Sequential substitutions in a helical minibinder against an Acidiplasma esterase

The surface that the binder covers, on an esterase from Acidiplasma, is formed by the N-terminal helices, a central helix with the loop that follows it, and a short segment near the C-terminus. Hydrophobic side chains share it with charges of both signs and open backbone groups. The binder has 82 residues. Each trial applies several substitutions at once to the running best, and they carry forward only if the trial is predicted to improve on it. All structures and binding effects described here are computed, not measured.

Target sequence: MPGRIEKAMNLASNLKALNELFSADKVFSYLGLEITKVEEGHCEMSMPYSERITRAGMVLNGGMMMAAADFIGGLTAMTVNNGSDQVTQELKINFLNPMHRGPFRLVSDVIKAGHKSVVIEIKLYDADGTMGIIGLGTWYIIHDRIIKKD

Starting binder sequence: RRFTRESFRRLRFRLPEFDELVEELEELADEIIEEAEENGIDIKAVENFIALIAFGVFFTGNEEALKIAIRYLKELLEALKE

Computed backbone of the complex, before any changes:
């Protein structure tokens, strides 16, 4: 019955499978990240408030926000990567407002998808919609590595 | 099937030390596509799901993710064979 298989694939949500796969990543798990949207050139994630990722004053730690930004930027670059691998080449973050109220929403958009590099804009919002960061990063696209045999 | 082949080629570059697990994952993907064809199921939807799983493994890049992906594809194959 073709309807059951199609239904199972729809109900099993591509995001559920992705989130379970990414739970194997230690950064993803430590931050408590959850993928909420994946499209070509656009990704969204949520991140809960957690005291383990805060600093004095009970706001998100700047370094933890940078880690989250690098993660979602990497995910977004992968949606347009036509090479064999990628690495973060540059990531600049402006910290705009203290982040007090979770859950936090990350939004990542490809600005330019080139053959050797992808430029991505990243934003983070608190539960009230206040923008906590705006970032711009470049992911270098690695093409056709020839793995040396014995 | 070219689309699926590209996804698994990238995985082999990403995870060279886990070639046997990547091979198992690819074999499962091939069986799933074959079963879907025989049952008249939307091949594009099946290929898209497989590509999404391979993408998640590629990004995460570790053995645990490979094992999770293998489990998902085994479950899908079982559903197709009912």
């Amino acid at each position: 019955m073709p309807g059951r298989i199609e239904k199972a694939m729809n109900l099993a949500s591509n995001l559920k499978a992705l989130n379970e796969l990414f739970s194997a990543d230690k950064v993803f798990s430590y931050l408590g990240l959850e993928i909420t949207k994946v499209e070509e050139g656009h990704c969204e994630m949520s991140m809960p408030y957690s005291e383990r990722i805060t600093r004095a004053g009970m706001v998100l730690n700047g370094g933890m926000m940078m880690a989250a930004a690098d993660f979602i930027g990497g995910l977004t670059a992968m949606t347009v990567n036509n090479g064999s691998d990628q690495v973060t080449q540059e990531l600049k973050i402006n910290f705009l407002n203290p982040m007090h109220r979770g859950p936090f929403r990350l939004v990542s958009d490809v600005i330019k998808a080139g053959h050797k590099s992808v430029v991505i804009e990243i934003k983070l919002y608190d539960a009230d919609g206040t923008m906590g960061i705006i970032g711009l990063g470049t992911w270098y696209i690695i093409h056709d590595r020839i793995i040396k045999k014995d | 099937r070219r689309f699926t082949r590209e996804s698994f080629r990238r995985l082999r570059f990403r995870l060279p030390e886990f070639d046997e697990l990547v091979e198992e994952l690819e074999e499962l993907a091939d069986e799933i596509i074959e079963e879907a064809e025989e049952n008249g199921i939307d091949i594009k939807a099946v290929e898209n799901f497989i590509a999404l799983i391979a993408f998640g493994v590629f990004f995460t890049g570790n053995e645990e993710a490979l094992k999770i992906a293998i489990r998902y594809l085994k479950e899908l194959l079982e559903a197709l064979k009912e």

In the starting model, binder helix 3 supplies most of the hydrophobic contact. F49 meets target M9, L52 meets target N14 and L18, F55 and F59 lie against target L75 and M78, and F58 reaches target M78, S84 and D85. On helix 4, I68 covers target E20 and L21, while R71 forms a salt bridge with target E20. At the C-terminal end, E82 pairs with target R4.

Trial 1. With R9E+R10Y+L52E+A69E, the binder is predicted to hold the target far less firmly. In the starting design, R10 on helix 1 hydrogen-bonds to the backbone of target G83, and L52 lies against target N14 and L18. A69 on helix 4 only grazes target L21, and R9 has no lasting contact. The model finds no dependable placement for the variant, so its new contacts cannot be read. L52E puts a charge where a hydrophobic side chain met L18, a plausible but unisolated cause.

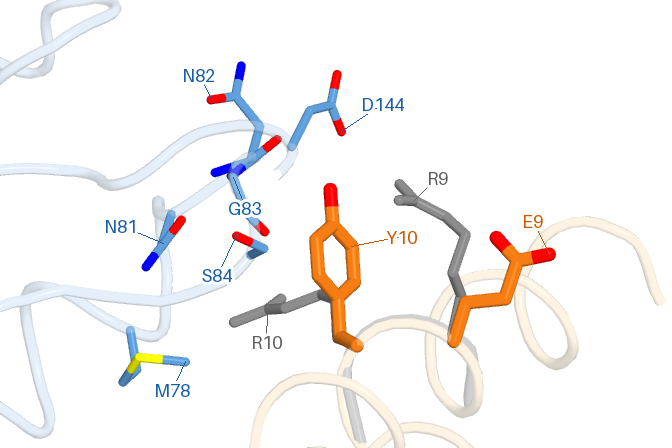
Close-up of R10Y and R9E, laid onto the earlier pose, with old side chains gray, new ones orange and target residues, including N81, G83 and S84, blue. Each close-up shows one of several predicted models, with close polar atoms joined by dashes; the text counts only contacts that most of the models share.

Trial 2. In terms of predicted binding, R12Y+F49W+E64G+A69P is a large step backward from the running best. F49 sits on target M9, and E64 on helix 4 touches target A24. A69 grazes target L21, and R12 touches nothing steadily. Again no trustworthy placement emerges. Proline is a poor fit within a helix, so A69P may contribute, although the trial does not separate it from the rest.

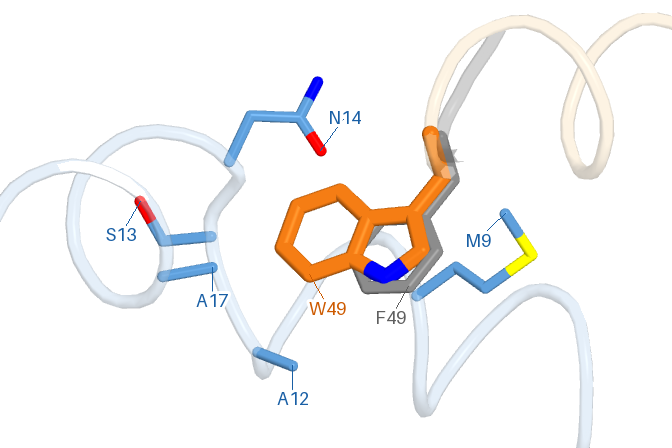
Close-up of F49W, laid onto the earlier pose, with target residues M9, A12, S13, N14 and A17.

Trial 3. Once K44Y+N48R+E64K+Y72Q is in the sequence, predicted affinity will be higher. On helix 4, Y72 lies on target A17 and E20 and hydrogen-bonds to E20. Q72 keeps that hydrogen bond and the A17 contact, and its side chain adds a hydrogen bond to the A17 backbone. K64 stays on target A24, as E64 did. Positions 44 and 48 on helix 3 have no steady contact before or after. The extra polar contact of Q72 may help, but the gain belongs to the set. All four substitutions carry forward.

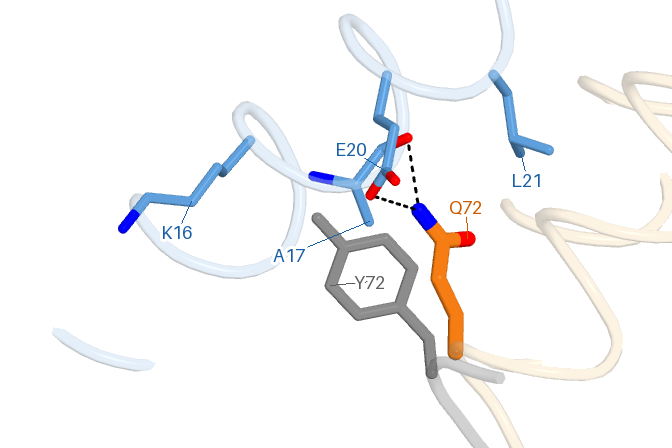
Close-up of Y72Q with target residues K16, A17, E20 and L21.

Trial 4. By computation, R5M+F59Y+A65K+R71W appears to compromise binding severely. F59 on helix 3 touches target F22, F71, G74, L75 and M78, and R71 on helix 4 pairs with target E20. A65 makes only marginal contact with target L21 and A24, and R5 makes none that lasts. The variant has no reliable modelled placement. R71W removes the positive charge facing E20, a likely cost that cannot be told apart from the others.

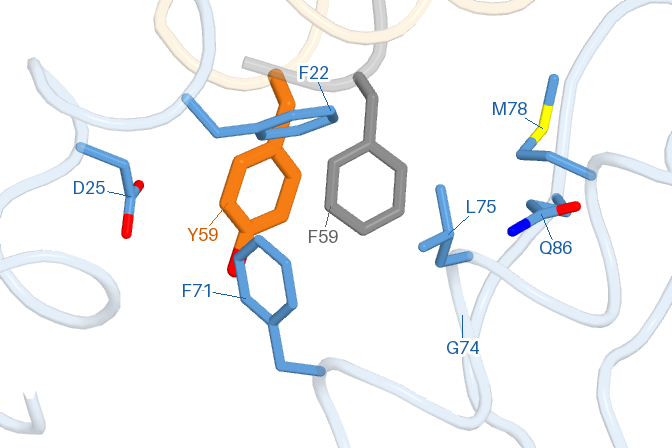
Close-up of F59Y with target residues F22, F71, G74, L75 and M78.

Trial 5. With R5H+D19P+I41V+Q72Y, the binder is predicted to hold the target less firmly. Y72 keeps the hydrogen bond to target E20 and spreads onto target K16, but the one to the A17 backbone is gone. V41, in the loop before helix 3, gains target I5 and M9. Positions 5 and 19 stay free of steady contact. As the pose shifts, F55 leaves target L75 and F58 leaves target M78. D19P may also disturb binder helix 2, though this is not isolated.

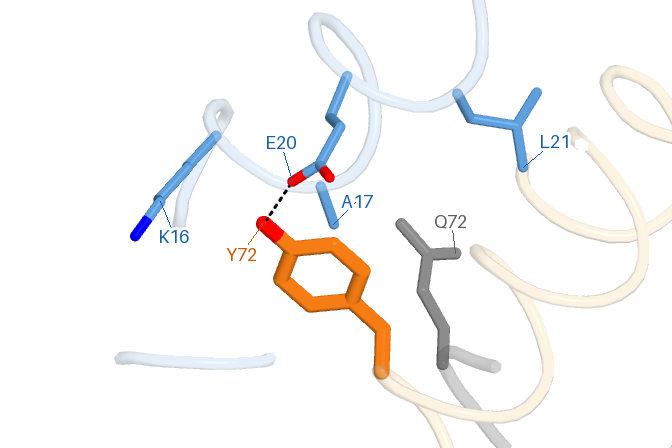
Close-up of Q72Y with target residues K16, A17, E20 and L21.

Trial 6. In terms of predicted binding, R2K+E6A+F13E+F55Q is a step backward from the running best. F13 on helix 1 touches target I147, whereas E13 touches nothing steadily. Q55 gives up target L75, keeps M78 and gains a hydrogen bond to N81. R10 loses its hydrogen bond to the G83 backbone, and positions 2 and 6 remain uninvolved. Replacing two hydrophobic rings with polar or charged groups probably costs more than the new hydrogen bond returns.

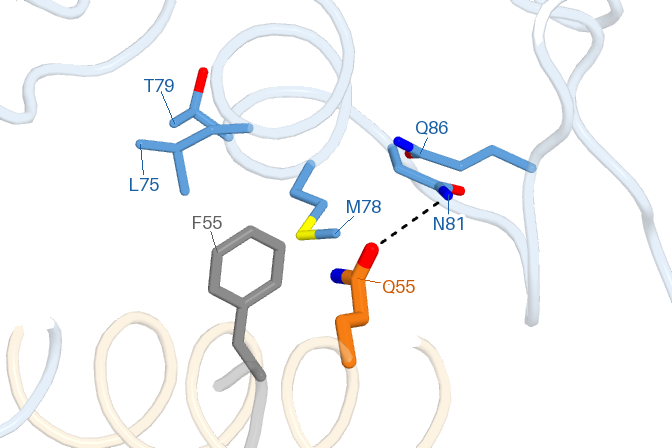
Close-up of F55Q with target residues L75, M78, T79, N81 and Q86.

Trial 7. Once R2K+F55Q+N62S+I68V is in the sequence, predicted affinity will be lower. Q55 now hydrogen-bonds to the backbone of target M78, yet again loses L75. In the loop between helices 3 and 4, N62 hydrogen-bonds to the backbone of target A24, while S62 only brushes that residue. V68 still covers target E20 and L21, and position 2 plays no part. The shorter serine may simply fail to reach the A24 backbone.

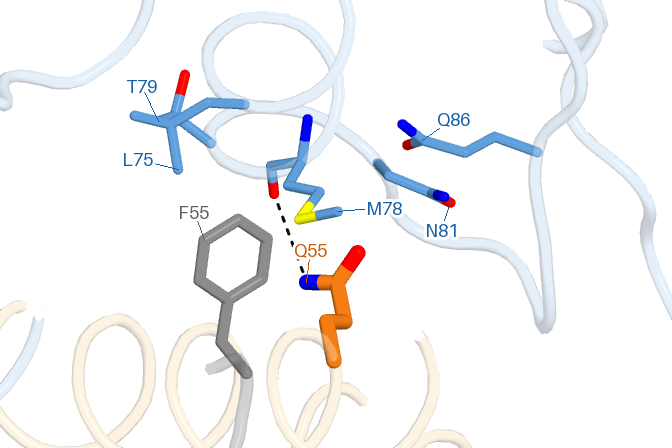
Close-up of F55Q with target residues L75, M78, T79, N81 and Q86.

Trial 8. By computation, R2Y+F55L+V57Q+F59W appears to compromise binding severely. L55 leaves target L75 but touches M78, N81 and D85. W59 also leaves L75, while keeping target F22, F71, G74 and M78. Q57 grazes target L21 just as V57 does, and Y2 finds no partner. S7 gains a hydrogen bond to the backbone of target S84 as R10 loses the one to G83. These modest exchanges do not explain so large a drop.

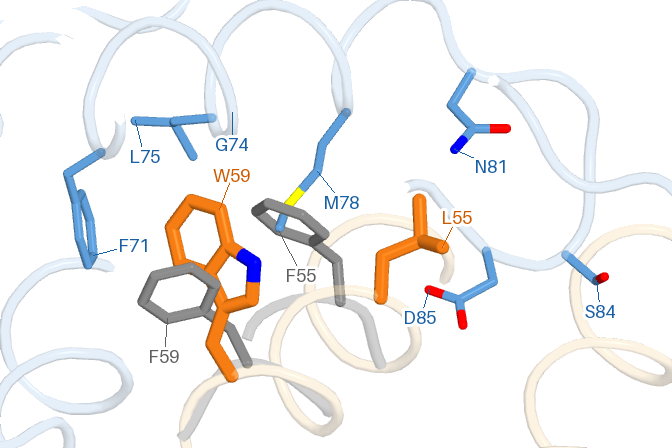
Close-up of F59W and F55L, the old binder laid onto the new pose, with target residues F71, L75, M78, N81 and D85.

Trial 9. With E6W+I53A+N62L+K64S, the binder is predicted to hold the target less firmly. L62 lies on target A24 but lacks the hydrogen bond that N62 makes to its backbone. S64 retains only a marginal contact with A24, and A53 on helix 3 does the same with target L21, where I53 sat more fully. W6 grazes target N82. A hydrocarbon side chain at position 62 cannot replace asparagine's polar contact, which may account for part of the loss.

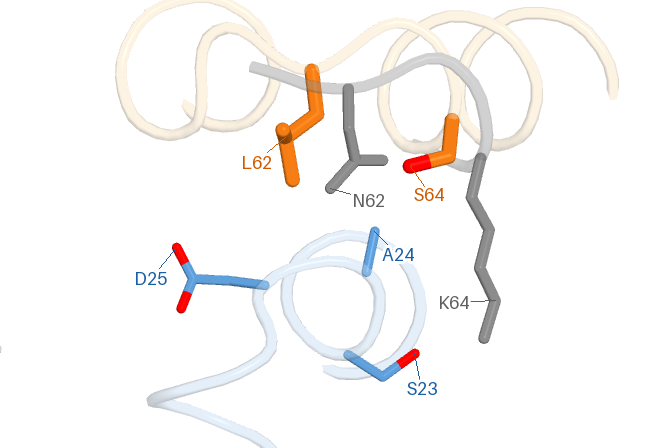
Close-up of N62L and K64S with target residues S23, A24 and D25.

Trial 10. In terms of predicted binding, R2K+F49M+V57A+I68V is a large step backward from the running best. F49 rests on target A17 in the running best, and M49 moves to target M9 and A12. A57 grazes target L21 as V57 does, V68 keeps target E20 and L21, and K2 makes no steady contact. The pose shifts, but the listed contacts do not account for the size of the loss.

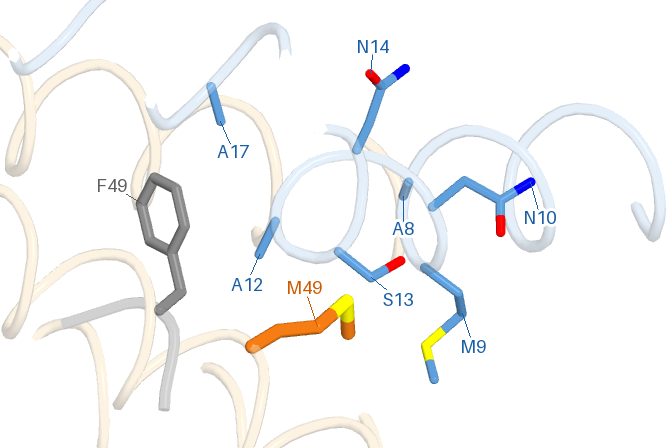
Close-up of F49M with target residues M9, A12, N14 and A17.

Trial 11. Once R48I+F55W+V57S+N62I is in the sequence, predicted affinity will be far lower. I62 loses target A24 altogether. W55 exchanges target L75 for N81 while keeping M78, and S57 merely grazes target L21, like V57. I48 gains target E40 and T79, where R48 had no steady contact. Elsewhere F58 leaves target M78 and F59 leaves target G74. Losing the polar link at position 62 may contribute, but no variant isolates it.

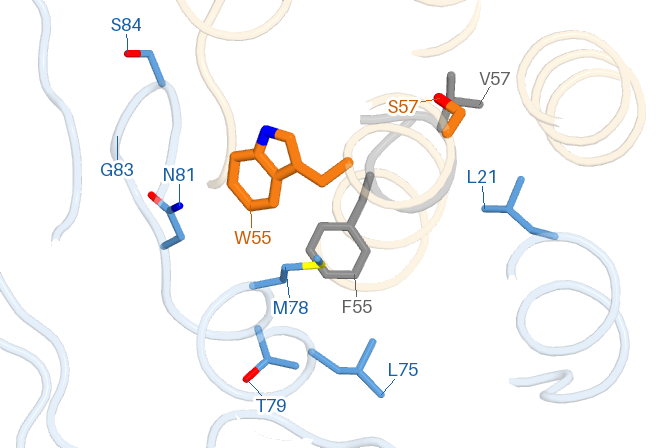
Close-up of F55W and V57S with target residues L21, L75, M78, N81 and S84.

Trial 12. By computation, R2T+R9Y+F55V+R71K appears to compromise binding. K71 only grazes target E20, where R71 forms a salt bridge. V55 holds target M78 but not L75. On helix 1, Y9 firms up a marginal contact with target I147, and T2 remains without one. The backbone of E82 gains a hydrogen bond to target R4. The weakened charge pairing at E20 is one possible reason for the loss.

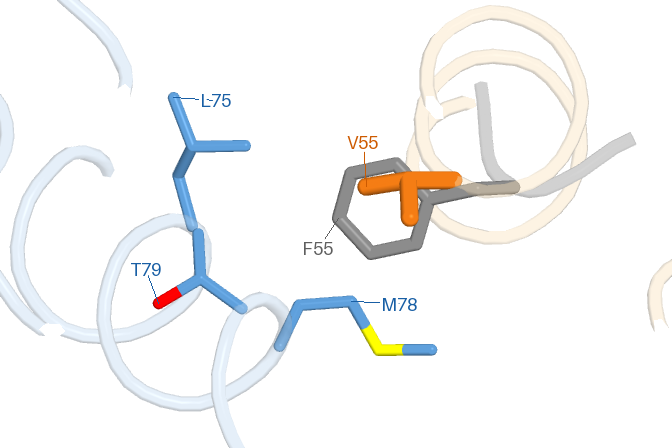
Close-up of F55V with target residues L75, M78 and T79.

Trial 13. With R5E+E6K+F59H+Q72E, the binder is predicted to hold the target less firmly. H59 keeps only target M78 of the five residues that F59 touches. E72 forms a salt bridge with target K16 but loses the hydrogen bonds to target E20 and the A17 backbone. K6 grazes target N82, G83 and S84, and E5 has no steady contact. E72 also brings a negative charge near that of E20, which is probably unfavorable.

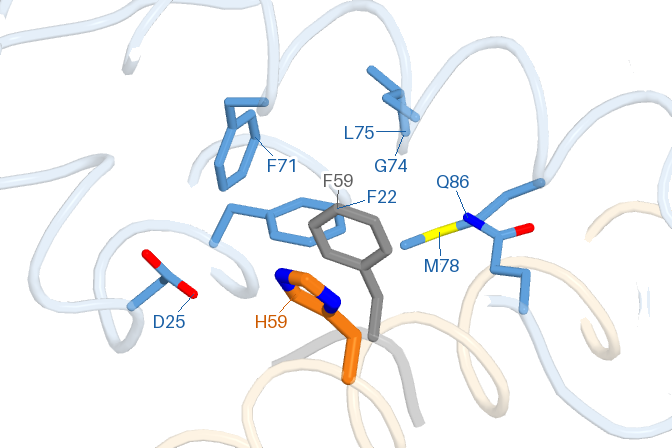
Close-up of F59H with target residues F22, F71, G74, L75 and M78.

Trial 14. In terms of predicted binding, R9H+A45K+V57T+F58M is an improvement over the running best. H9 lies on target I146, where R9 only grazed I147, and K45 on helix 3 gains target M9. M58 exchanges target M78 for D85, while T57 still just grazes target L21. With the pose shift, S7 hydrogen-bonds to the backbone of target S84 and R10 moves from the G83 backbone to D85. That approach of opposite charges may help, but the gain belongs to the set. All four substitutions carry forward, joining K44Y+N48R+E64K+Y72Q.

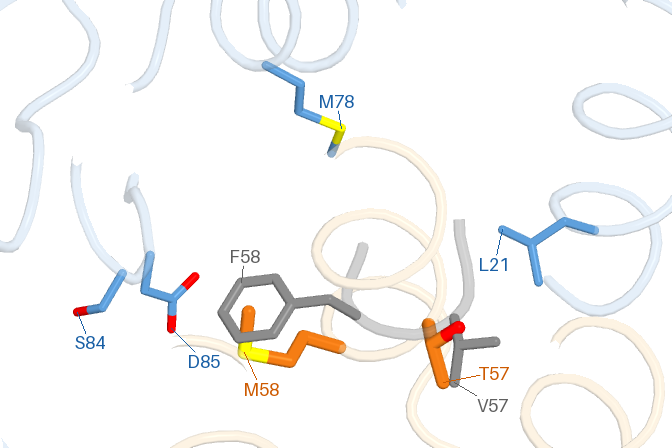
Close-up of F58M and V57T with target residues L21, M78, S84 and D85.

Trial 15. Once R10K+L52I+F55Y+E82Q is in the sequence, predicted affinity will be far lower. R10 touches target S84, D85, I142 and I146 and forms a salt bridge with D85; K10 keeps only S84 and pairs with target D144 instead. I52 retains target L18 but loses M78 and T79. Y55 gains hydrogen bonds to target N81 and to the backbones of N81 and G83, yet drops D85. Q82 hydrogen-bonds to target R4 but loses the salt bridge with target K7. The added polar contacts apparently do not offset the lost coverage.

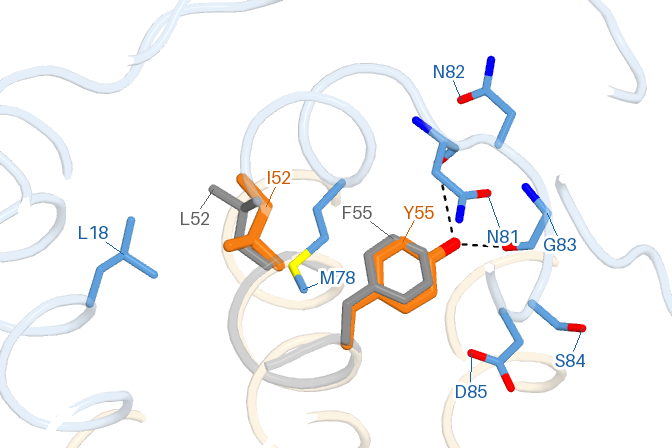
Close-up of F55Y and L52I with target residues L18, M78, N81, G83 and D85.

Trial 16. By computation, E6R+F55Y+A65T+I68V appears to compromise binding severely. Y55 now turns to target F22 and G74, keeping M78 but losing N81, S84 and D85. V68 holds target E20 without L21, which T65 picks up. R6 grazes target I146, whereas E6 grazed S84, D144 and R145. S7 and R48 lose their hydrogen bonds to the backbones of target S84 and M78. The losses are scattered, and none can be singled out.

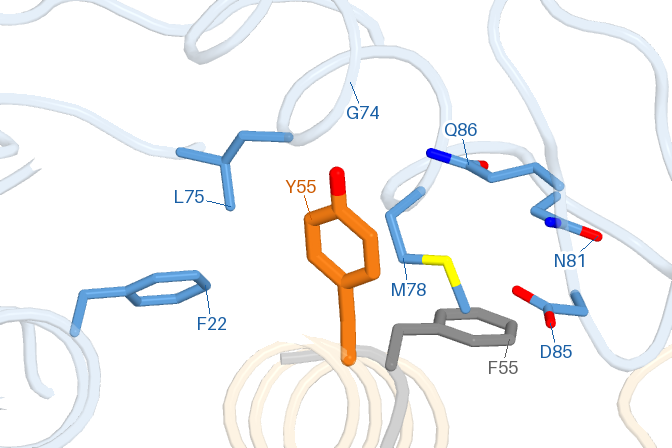
Close-up of F55Y with target residues F22, G74, M78, N81 and D85.

Trial 17. With E6N+R48N+F49M+E82I, the binder is predicted to hold the target far less firmly. R48 hydrogen-bonds to target N82 and to the backbones of M78, T79 and N81; N48 has no steady contact. M49 leaves target A12 and A17 for N14. I82 loses both the backbone hydrogen bond to target R4 and the salt bridge with K7, and N6 grazes target D144. Asparagine is shorter than arginine and uncharged, so R48N is a plausible contributor.

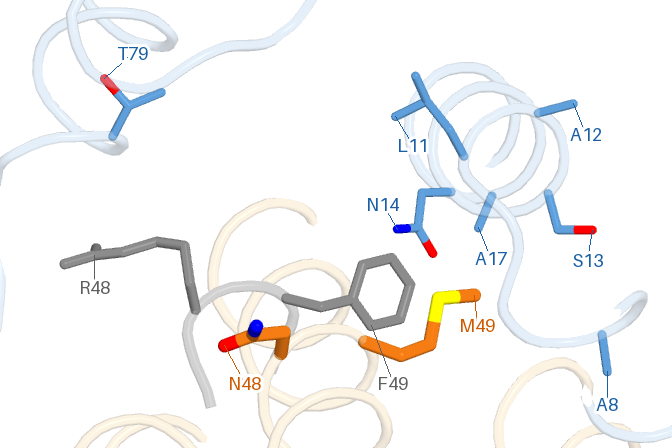
Close-up of R48N and F49M with target residues A12, N14, A17 and T79.

Trial 18. In terms of predicted binding, E35D+I41T+K45L+N62V is a large step backward from the running best. T41 loses target M9, and L45 leaves M9 for target E6. V62 grazes target A24 without the backbone hydrogen bond, and D35 loses a marginal contact with target R4. Hydrogen bonds from S7, N39 and R48 also disappear. Binder D42 now sits near target E6, and their like charges probably repel.

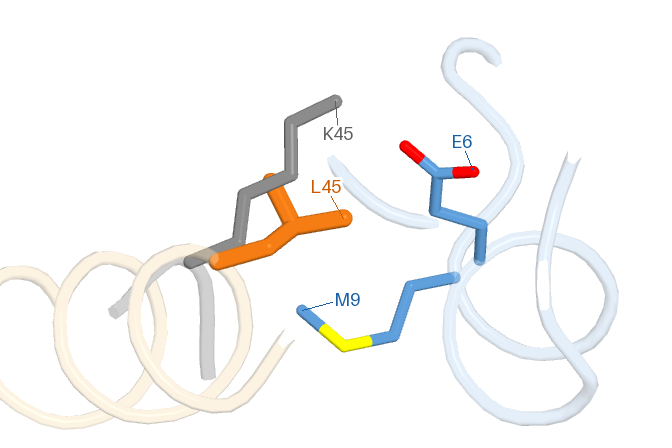
Close-up of K45L with target residues E6 and M9.

The overall best is the design from Trial 14, which carries K44Y+N48R+E64K+Y72Q+R9H+A45K+V57T+F58M. It is predicted to bind far more strongly than the starting design.

Final binder sequence: RRFTRESFHRLRFRLPEFDELVEELEELADEIIEEAEENGIDIYKVERFIALIAFGTMFTGNEKALKIAIRQLKELLEALKE

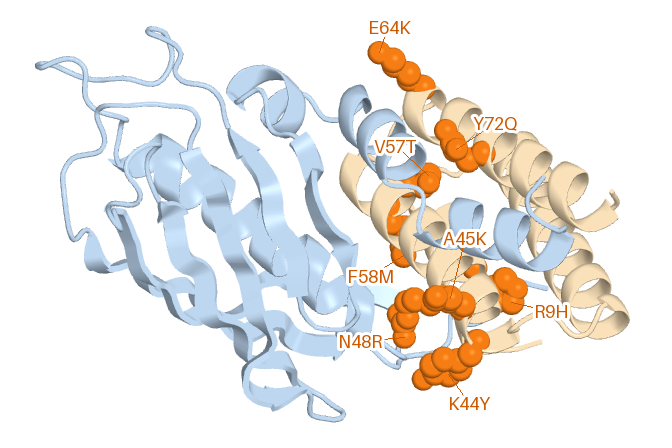
The whole final complex, with the target pale blue, the binder pale orange and the side chains that differ from the start as orange spheres.

For this target, the predictions favor a hydrophobic helix 3, with phenylalanine at binder positions 49, 55 and 59 and leucine at 52, set against target residues such as A12, L18, F22, F71 and M78. Every replacement tried at these four positions, whether polar, smaller or a different aromatic, falls in a trial that loses predicted affinity. Position 58 is more permissive, since methionine there belongs to an improved set.

Around this core, the predictions favor side chains matched to the target's polar groups: R10 toward D85, R71 toward E20, E82 toward R4 and K7, N62 for the A24 backbone, and Q72 for E20. R48 suits the backbone groups from M78 to N81, although those contacts appear only in the later pose. On the rim, H9 against I146 and K45 against M9 accompany a gain.

What to avoid, on the same evidence, is a charge within the helix 3 core, a hydrocarbon or serine at position 62, a negative charge at 72 beside E20, and proline inside the binder's helices. New hydrogen bonds at position 55 never accompany a gain. Because substitutions were always tested in groups, each of these preferences remains an inference about a position, not an isolated effect.